# Nanobody substitutions against a DUF1491 domain-containing protein

Target, a DUF1491 domain-containing protein: MLLSTDIWVAALIRRAELGGAFATVARKGDARAGAVLVKAVDRREGTARLFSEATRGDGERFWMQPVRSTFEPDLDAYAERAARIDPDIWVVEIEDRDGRHFLTEPVES

Starting nanobody, numbered sequentially along the chain: QVQLQESGGGLVQAGGSLRLSCAASGFTGPVVGDGWYRQAPGKEREFVAWIDFDDGTYYADSVKGRFTISRDNAKNTVYLQMNSLKPEDTAVYYCARLTLSRRGHVLYWGQGTQVTVSS

Here is the predicted structure of the unmutated complex.
């Protein structure tokens, strides 16, 4: 059974909160099928990473970093640009002492 | 049809240089970044270098200071200048292009070009 994006996001937020992180929806997108950007903020290092779900040519879904800067304003600028291109996109922010993202699918380095 | 075509690979002695090119064609939507990955026999494909839409550049630790990624937008081509090559750099090098549309992010791959560094 496929989850709608709003339910998937709620599950991510709950998982992050149970792990001791703070999580919020920074931008709400299309509830049914919006794509998601996840910004993982590392409070100890003062850095952040931004993850986007992407599709390979074989249809495999995975997470990658479309911008590899660890400077949060750069990541916020990208998220704003992405939202102009795809207005259905969600942005979820997770603030964690160790910078965890709490994603359960494959994440490319 | 979209296509990424690498060129510039070959055999080179340790300490030498090569320049890889990746010519892109057929893409009509926003490009959010291009990069290079490599895969040695029996190993997983690994990140090498990335250039984002705003010309920010990023490198794997193993290649920092030796490799330089660049882009020529007029030619729709991405380059990887590889200096001070080591035998450990031997791999098939793949270019990659990330696009974004209303249907999400899609990552495209080239066919790869062999780089062999002899000791």
């Amino acid at each position: 059974m496929l989850l709608s994006t709003d339910i998937w996001v709620a599950a991510l937020i709950r998982r992050a909160e149970l792990g001791g992180a703070f999580a919020t929806v920074a931008r709400k997108g299309d509830a049914r099928a919006g794509a998601v950007l996840v910004k993982a903020v590392d409070r100890r290092e003062g850095t952040a990473r931004l993850f986007s779900e992407a599709t390979r040519g074989d249809g495999e879904r995975f997470w990658m970093q479309p911008v590899r800067s660890t400077f949060e304003p750069d990541l916020d600028a990208y998220a704003e640009r992405a939202a102009r291109i795809d207005p259905d996109i969600w942005v979820v922010e997770i603030e964690d002492r160790d910078g965890r993202h709490f994603l359960t699918e494959p994440v490319e380095s | 049809q979209v296509q990424l075509q690498e060129s510039g690979g070959g055999l080179v002695q340790a300490g030498g240089s090569l320049r890889l090119s990746c010519a892109a064609s057929g893409f009509t939507g926003p490009v959010v970044g291009d990069g290079w990955y490599r895969q040695a026999p029996g190993k997983e494909r690994e990140f090498v270098a990335w250039i984002d839409f705003d010309d920010g550049t990023y490198y794997a630790d193993s290649v920092k200071g030796r490799f330089t990624i660049s882009r020529d937008n007029a030619k729709n081509t991405v380059y990887l200048q590889m200096n001070s090559l080591k035998p450990e750099d031997t791999a098939v090098y793949y270019c990659a292009r990330l696009t974004l549309s209303r249907r999400g992010h899609v990552l495209y791959w080239g066919q790869g070009t062999q780089v062999t560094v002899s000791s």

All structures and binding outcomes here are computed predictions, not measurements.

## CDR1 and CDR3

The first mutant, V to Y at position 32, ranks worse than the starting nanobody, which remains the working design. V32 in CDR1 rests against the target's helical Y78, whereas the mutant has no reliable binding pose. A tyrosine ring is probably too large for this spot.

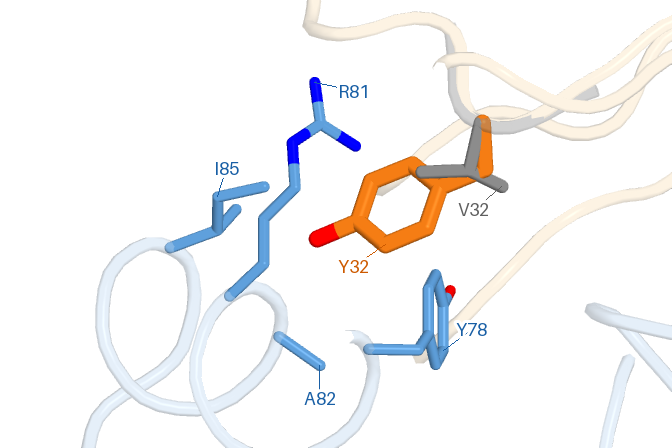
V to Y at position 32, overlaid on the earlier pose near target Y78 and R81, with the old side chain gray, the new one orange and target residues blue. Dashes in these pictures mark polar contacts in a single prediction; the description keeps to bonds found in a majority of the models.

L to D at position 107 comes out far behind in the prediction. L107 in CDR3 makes a backbone hydrogen bond with target T55 and lays its side chain against target F62. With aspartate the complex is uncertain, plausibly because a carboxylate is a poor partner for a hydrophobic ring.

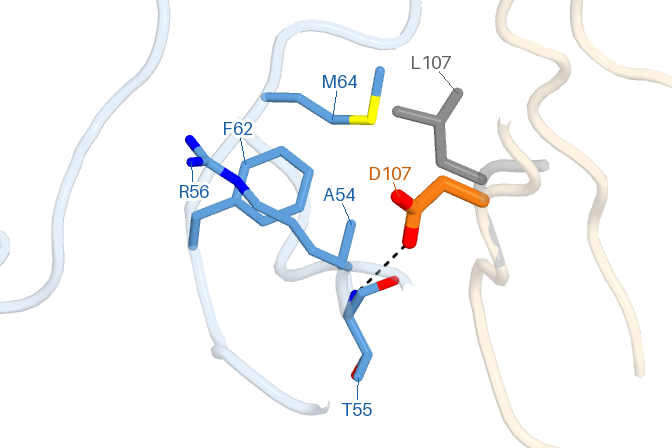
L to D at position 107, with target T55, F62 and M64.

Combining Y to Q at position 58 with L to T at position 107 ranks far lower. Y58 in CDR2 normally lies against target R68 and S69, and L107 against target F62. The mutant cannot be placed reliably, and losing either broad side chain could be responsible.

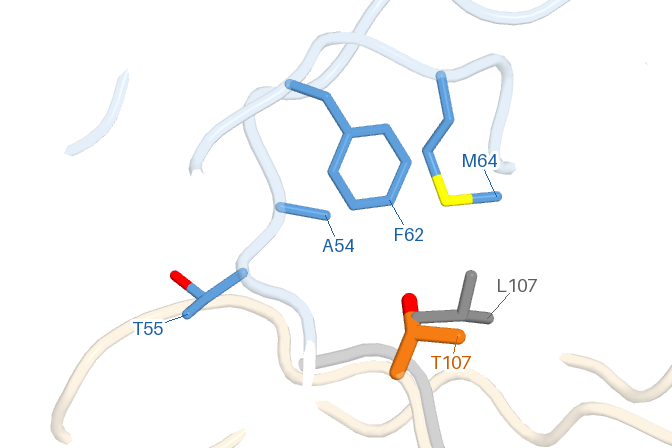
L to T at position 107, overlaid on the earlier pose near target T55 and F62.

V to E at position 31 plus H to R at position 105 ranks far worse. V31 has no stable target contact. H105, however, hydrogen-bonds to target S52 and Y78, contacts A54 and pairs its backbone with that of T55. That makes the histidine the likelier loss, though the mutant has no dependable pose and the substitutions are not separated.

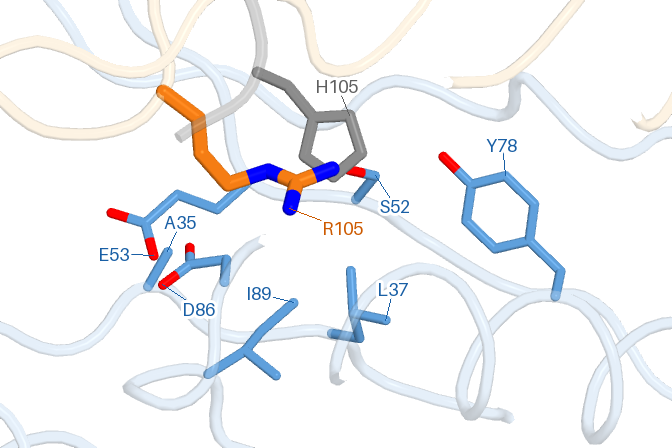
H to R at position 105, with target L37, S52 and Y78.

On its own, H to I at position 105 ranks lower. Isoleucine cannot make the histidine's side-chain hydrogen bonds, and no convincing pose emerges. Hydrophobic bulk alone seems insufficient between the target's strand and helix.

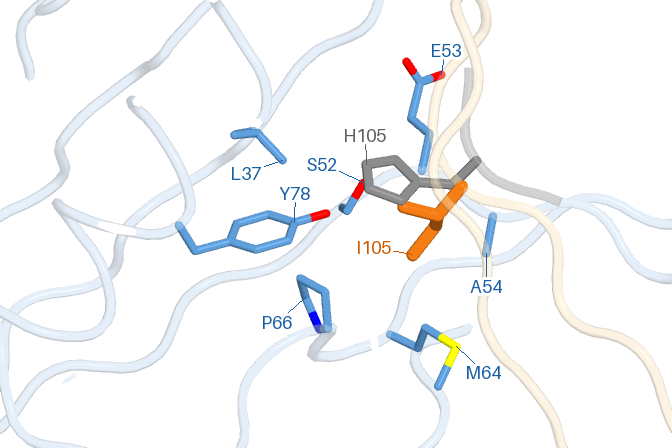
H to I at position 105, with target S52, A54 and Y78.

The mutant with S to D at position 101 and R to K at position 102 comes out behind. S101 only grazes target I85 and D86, while R102 contacts target P87 and forms a salt bridge with D88. The new pose is uncertain. Aspartate might be repelled by this acidic stretch, or lysine might not reproduce arginine's reach.

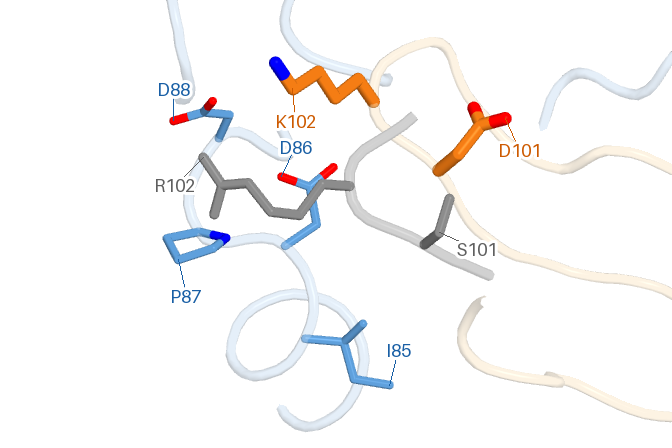
S to D at position 101 and R to K at position 102, with target I85, D86, P87 and D88.

## CDR2 and CDR3 along the target's strands and loops

W to Q at position 50 ranks better and becomes the working design. W50 in CDR2 lies against target M64 and R68 and hydrogen-bonds to the backbone of P66. Glutamine gives up M64, keeps the other contacts and adds a hydrogen bond to R68. A smaller polar side chain may suit this charged loop better.

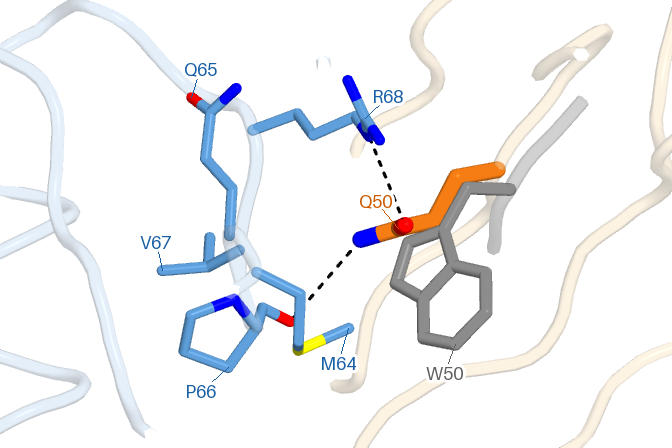
W to Q at position 50, with target M64, P66 and R68.

H to D at position 105 is predicted to destabilize the complex greatly. The histidine, which now also contacts target P66, offers a flat ring along with its hydrogen bonds. Aspartate yields no trustworthy pose, perhaps because it is too short and its charge is costly to bury.

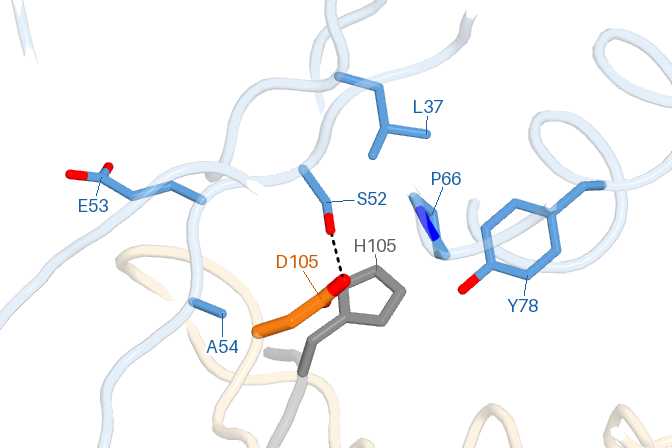
H to D at position 105, with target S52, P66 and Y78.

V to K at position 106 comes out ahead and is carried forward. V106 in CDR3 only brushes target T55 and R56, and lysine brushes just T55. These contacts do not explain the gain.

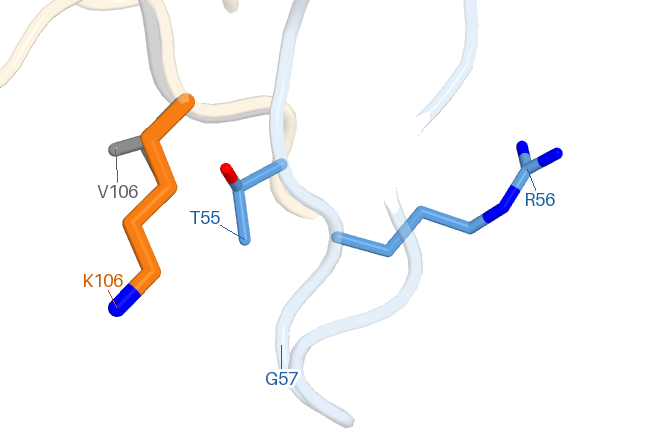
V to K at position 106, with target T55, R56 and G57.

D to E at position 52 together with Y to F at position 58 ranks about level, so neither is kept. D52 skims target V67, whereas the longer glutamate settles against it and hydrogen-bonds to the backbone of R68. F58 retains the tyrosine's contacts, but the binder's Q50 loses its hydrogen bond to target R68. The gains and losses may cancel.

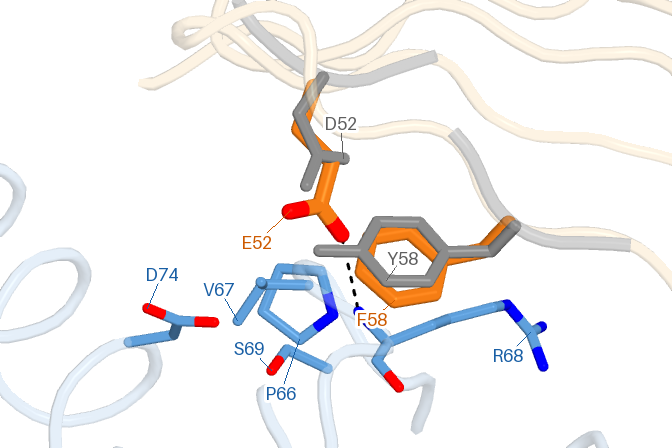
D to E at position 52 and Y to F at position 58, with target V67, R68 and S69.

Y to E at position 58 with R to Y at position 102 falls far behind in the prediction. This removes both the ring lying on target R68 and S69 and the arginine against target P87. No reliable pose remains, and the blame cannot be divided.

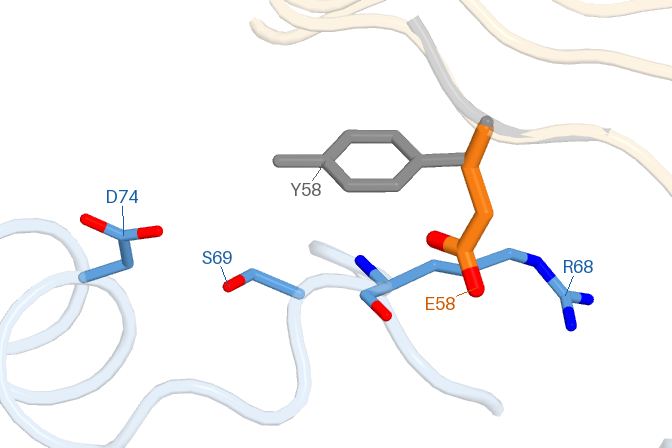
Y to E at position 58, overlaid on the earlier pose near target R68, S69 and D74.

## Around the target's helix

S to F at position 101 ranks far worse. Serine lightly touches target I85 and D86 at the end of the helix. Phenylalanine grazes only D86, while the binder's H105 gains packing against target P66 and Y78. The contacts leave so large a drop unexplained.

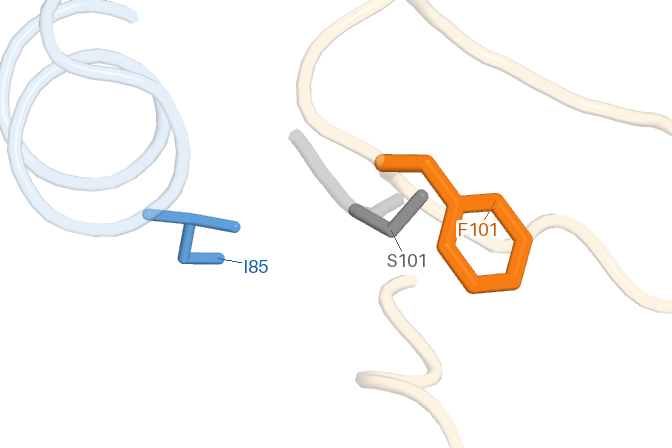
S to F at position 101, with target I85.

Q to N at position 50 plus F to Y at position 53 ranks higher, and both enter the working design. The shorter asparagine loses the hydrogen bond to target R68 and hardly reaches that residue. In contrast, Y53 spreads across target V67, Y78 and R81, where F53 meets only R81. The binder's V32 and H105 also gain contact with target P66. This mutant alone cannot show which substitution helps.

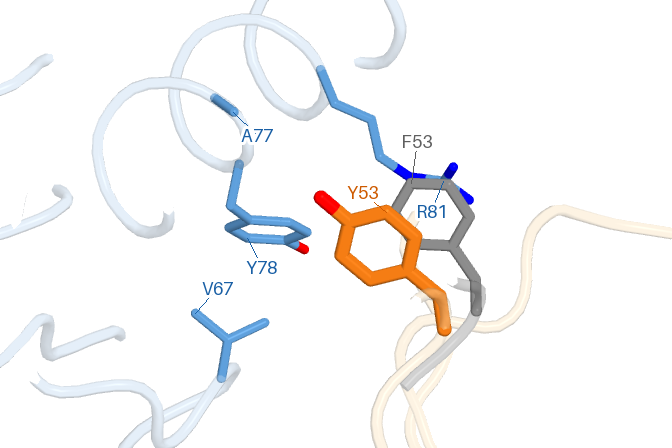
F to Y at position 53, with target V67, Y78 and R81.

Changing Y to F at position 53, with N50 retained, ranks lower. Phenylalanine still meets target Y78 and R81 but loses V67, and the binder's V32 and H105 lose target P66. This isolates a benefit from the tyrosine's hydroxyl, which may help seat the ring between loop and helix. Y53 stays.

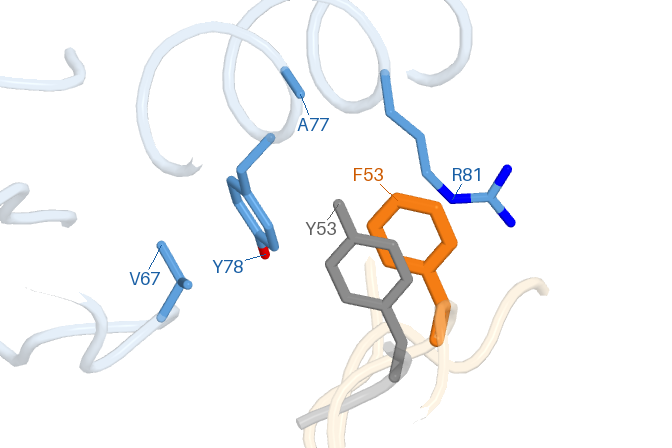
Y to F at position 53, with target V67, Y78 and R81.

R to Y at position 102 comes out behind. In the working design, the arginine only skims target I85, D86 and P87. Tyrosine loses the light touch on P87, and the binder's V32 loses target P66. Arginine's length and charge may suit the acidic surroundings even without a steady salt bridge.

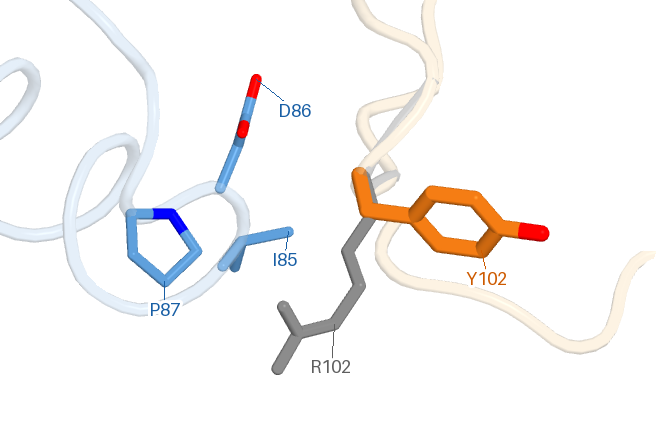
R to Y at position 102, with target I85, D86 and P87.

S to E at position 101 is predicted to destabilize the complex. Glutamate loses serine's faint contact with target I85 and just grazes D86. Charge repulsion could contribute, but since neutral phenylalanine also loses, a preference for a small residue is the more general reading.

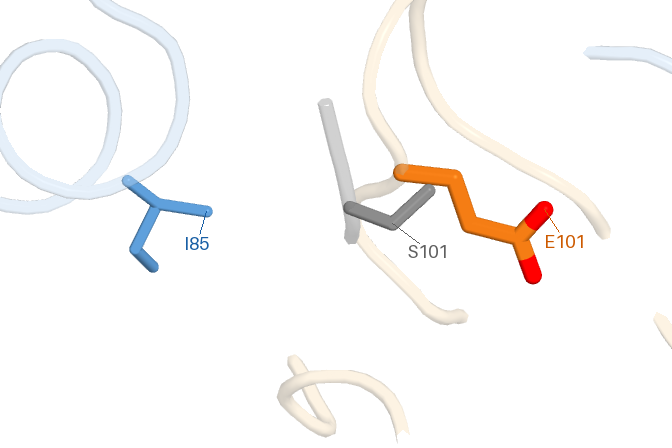
S to E at position 101, with target I85.

## CDR3 and CDR2 across the binding face

Applied to the current working design, H to D at position 105 again ranks far lower. The histidine still links target S52 and Y78 by hydrogen bonds and rests on A54 and P66, while the mutant has no credible pose. The substitutions kept elsewhere apparently cannot make up for its loss.

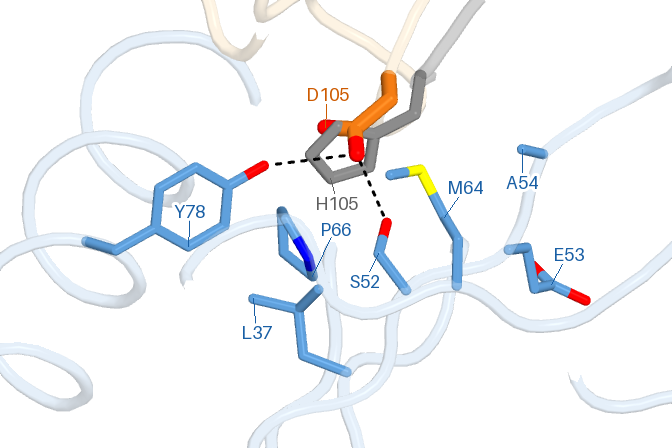
H to D at position 105, with target S52, A54, P66 and Y78.

Y to T at position 58 with S to T at position 101 ranks far worse. Threonine probably cannot cover target R68 and S69 as a ring does, and at 101 it adds a branch near target I85 and D86. The pose is uncertain, and either substitution could contribute.

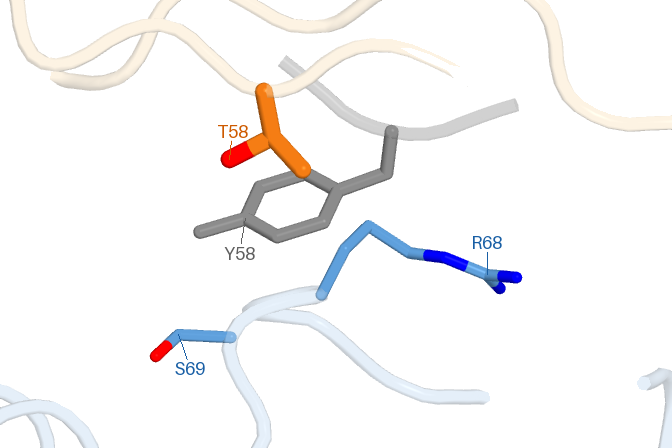
Y to T at position 58, with target R68 and S69.

D to R at position 54 comes out ahead and joins the working design. The aspartate in CDR2 makes no lasting target contact, whereas arginine forms a salt bridge with D74 on the target's helix. A longer side chain of opposite charge likely turns an idle position into an attractive one.

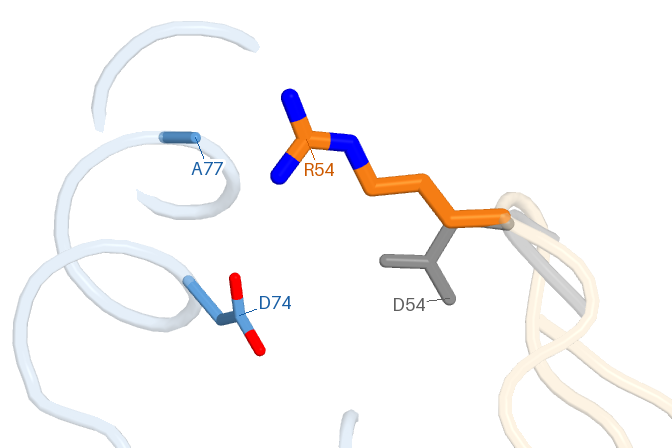
D to R at position 54, with target D74 and A77.

## The whole interface

The best design of the series ranks far better than the start. It carries W to N at position 50, F to Y at position 53, D to R at position 54 and V to K at position 106.

Its sequence: QVQLQESGGGLVQAGGSLRLSCAASGFTGPVVGDGWYRQAPGKEREFVANIDYRDGTYYADSVKGRFTISRDNAKNTVYLQMNSLKPEDTAVYYCARLTLSRRGHKLYWGQGTQVTVSS

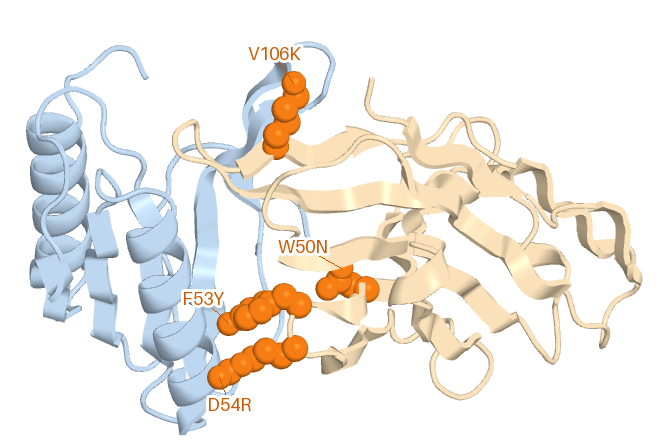
The final complex, with the target pale blue, the binder pale orange and side chains that differ from the start as orange spheres.

In CDR3, the predictions favor backbone pairing with target T55, with histidine at 105 bonding to target S52 and Y78 and leucine at 107 covering target F62. They also favor a small serine at 101, arginine at 102 and, for unclear reasons, lysine at 106.

Along the target's helix, they favor a compact valine at 32, tyrosine at 53 and a positive side chain at 54 opposite target D74. Beside target R68, the higher-ranked designs have an amide at 50 in place of tryptophan and keep an aromatic ring at 58, although 58 is never changed alone. The binder's P30, F47, L98 and L100 add modelled packing, and its R45 forms a salt bridge with target E108 while sitting near the like-charged R56, but none of these positions is varied.

The predictions argue against replacing H105, putting a short polar or acidic residue at 107, removing the ring at 58 or adding bulk at 32 or 101.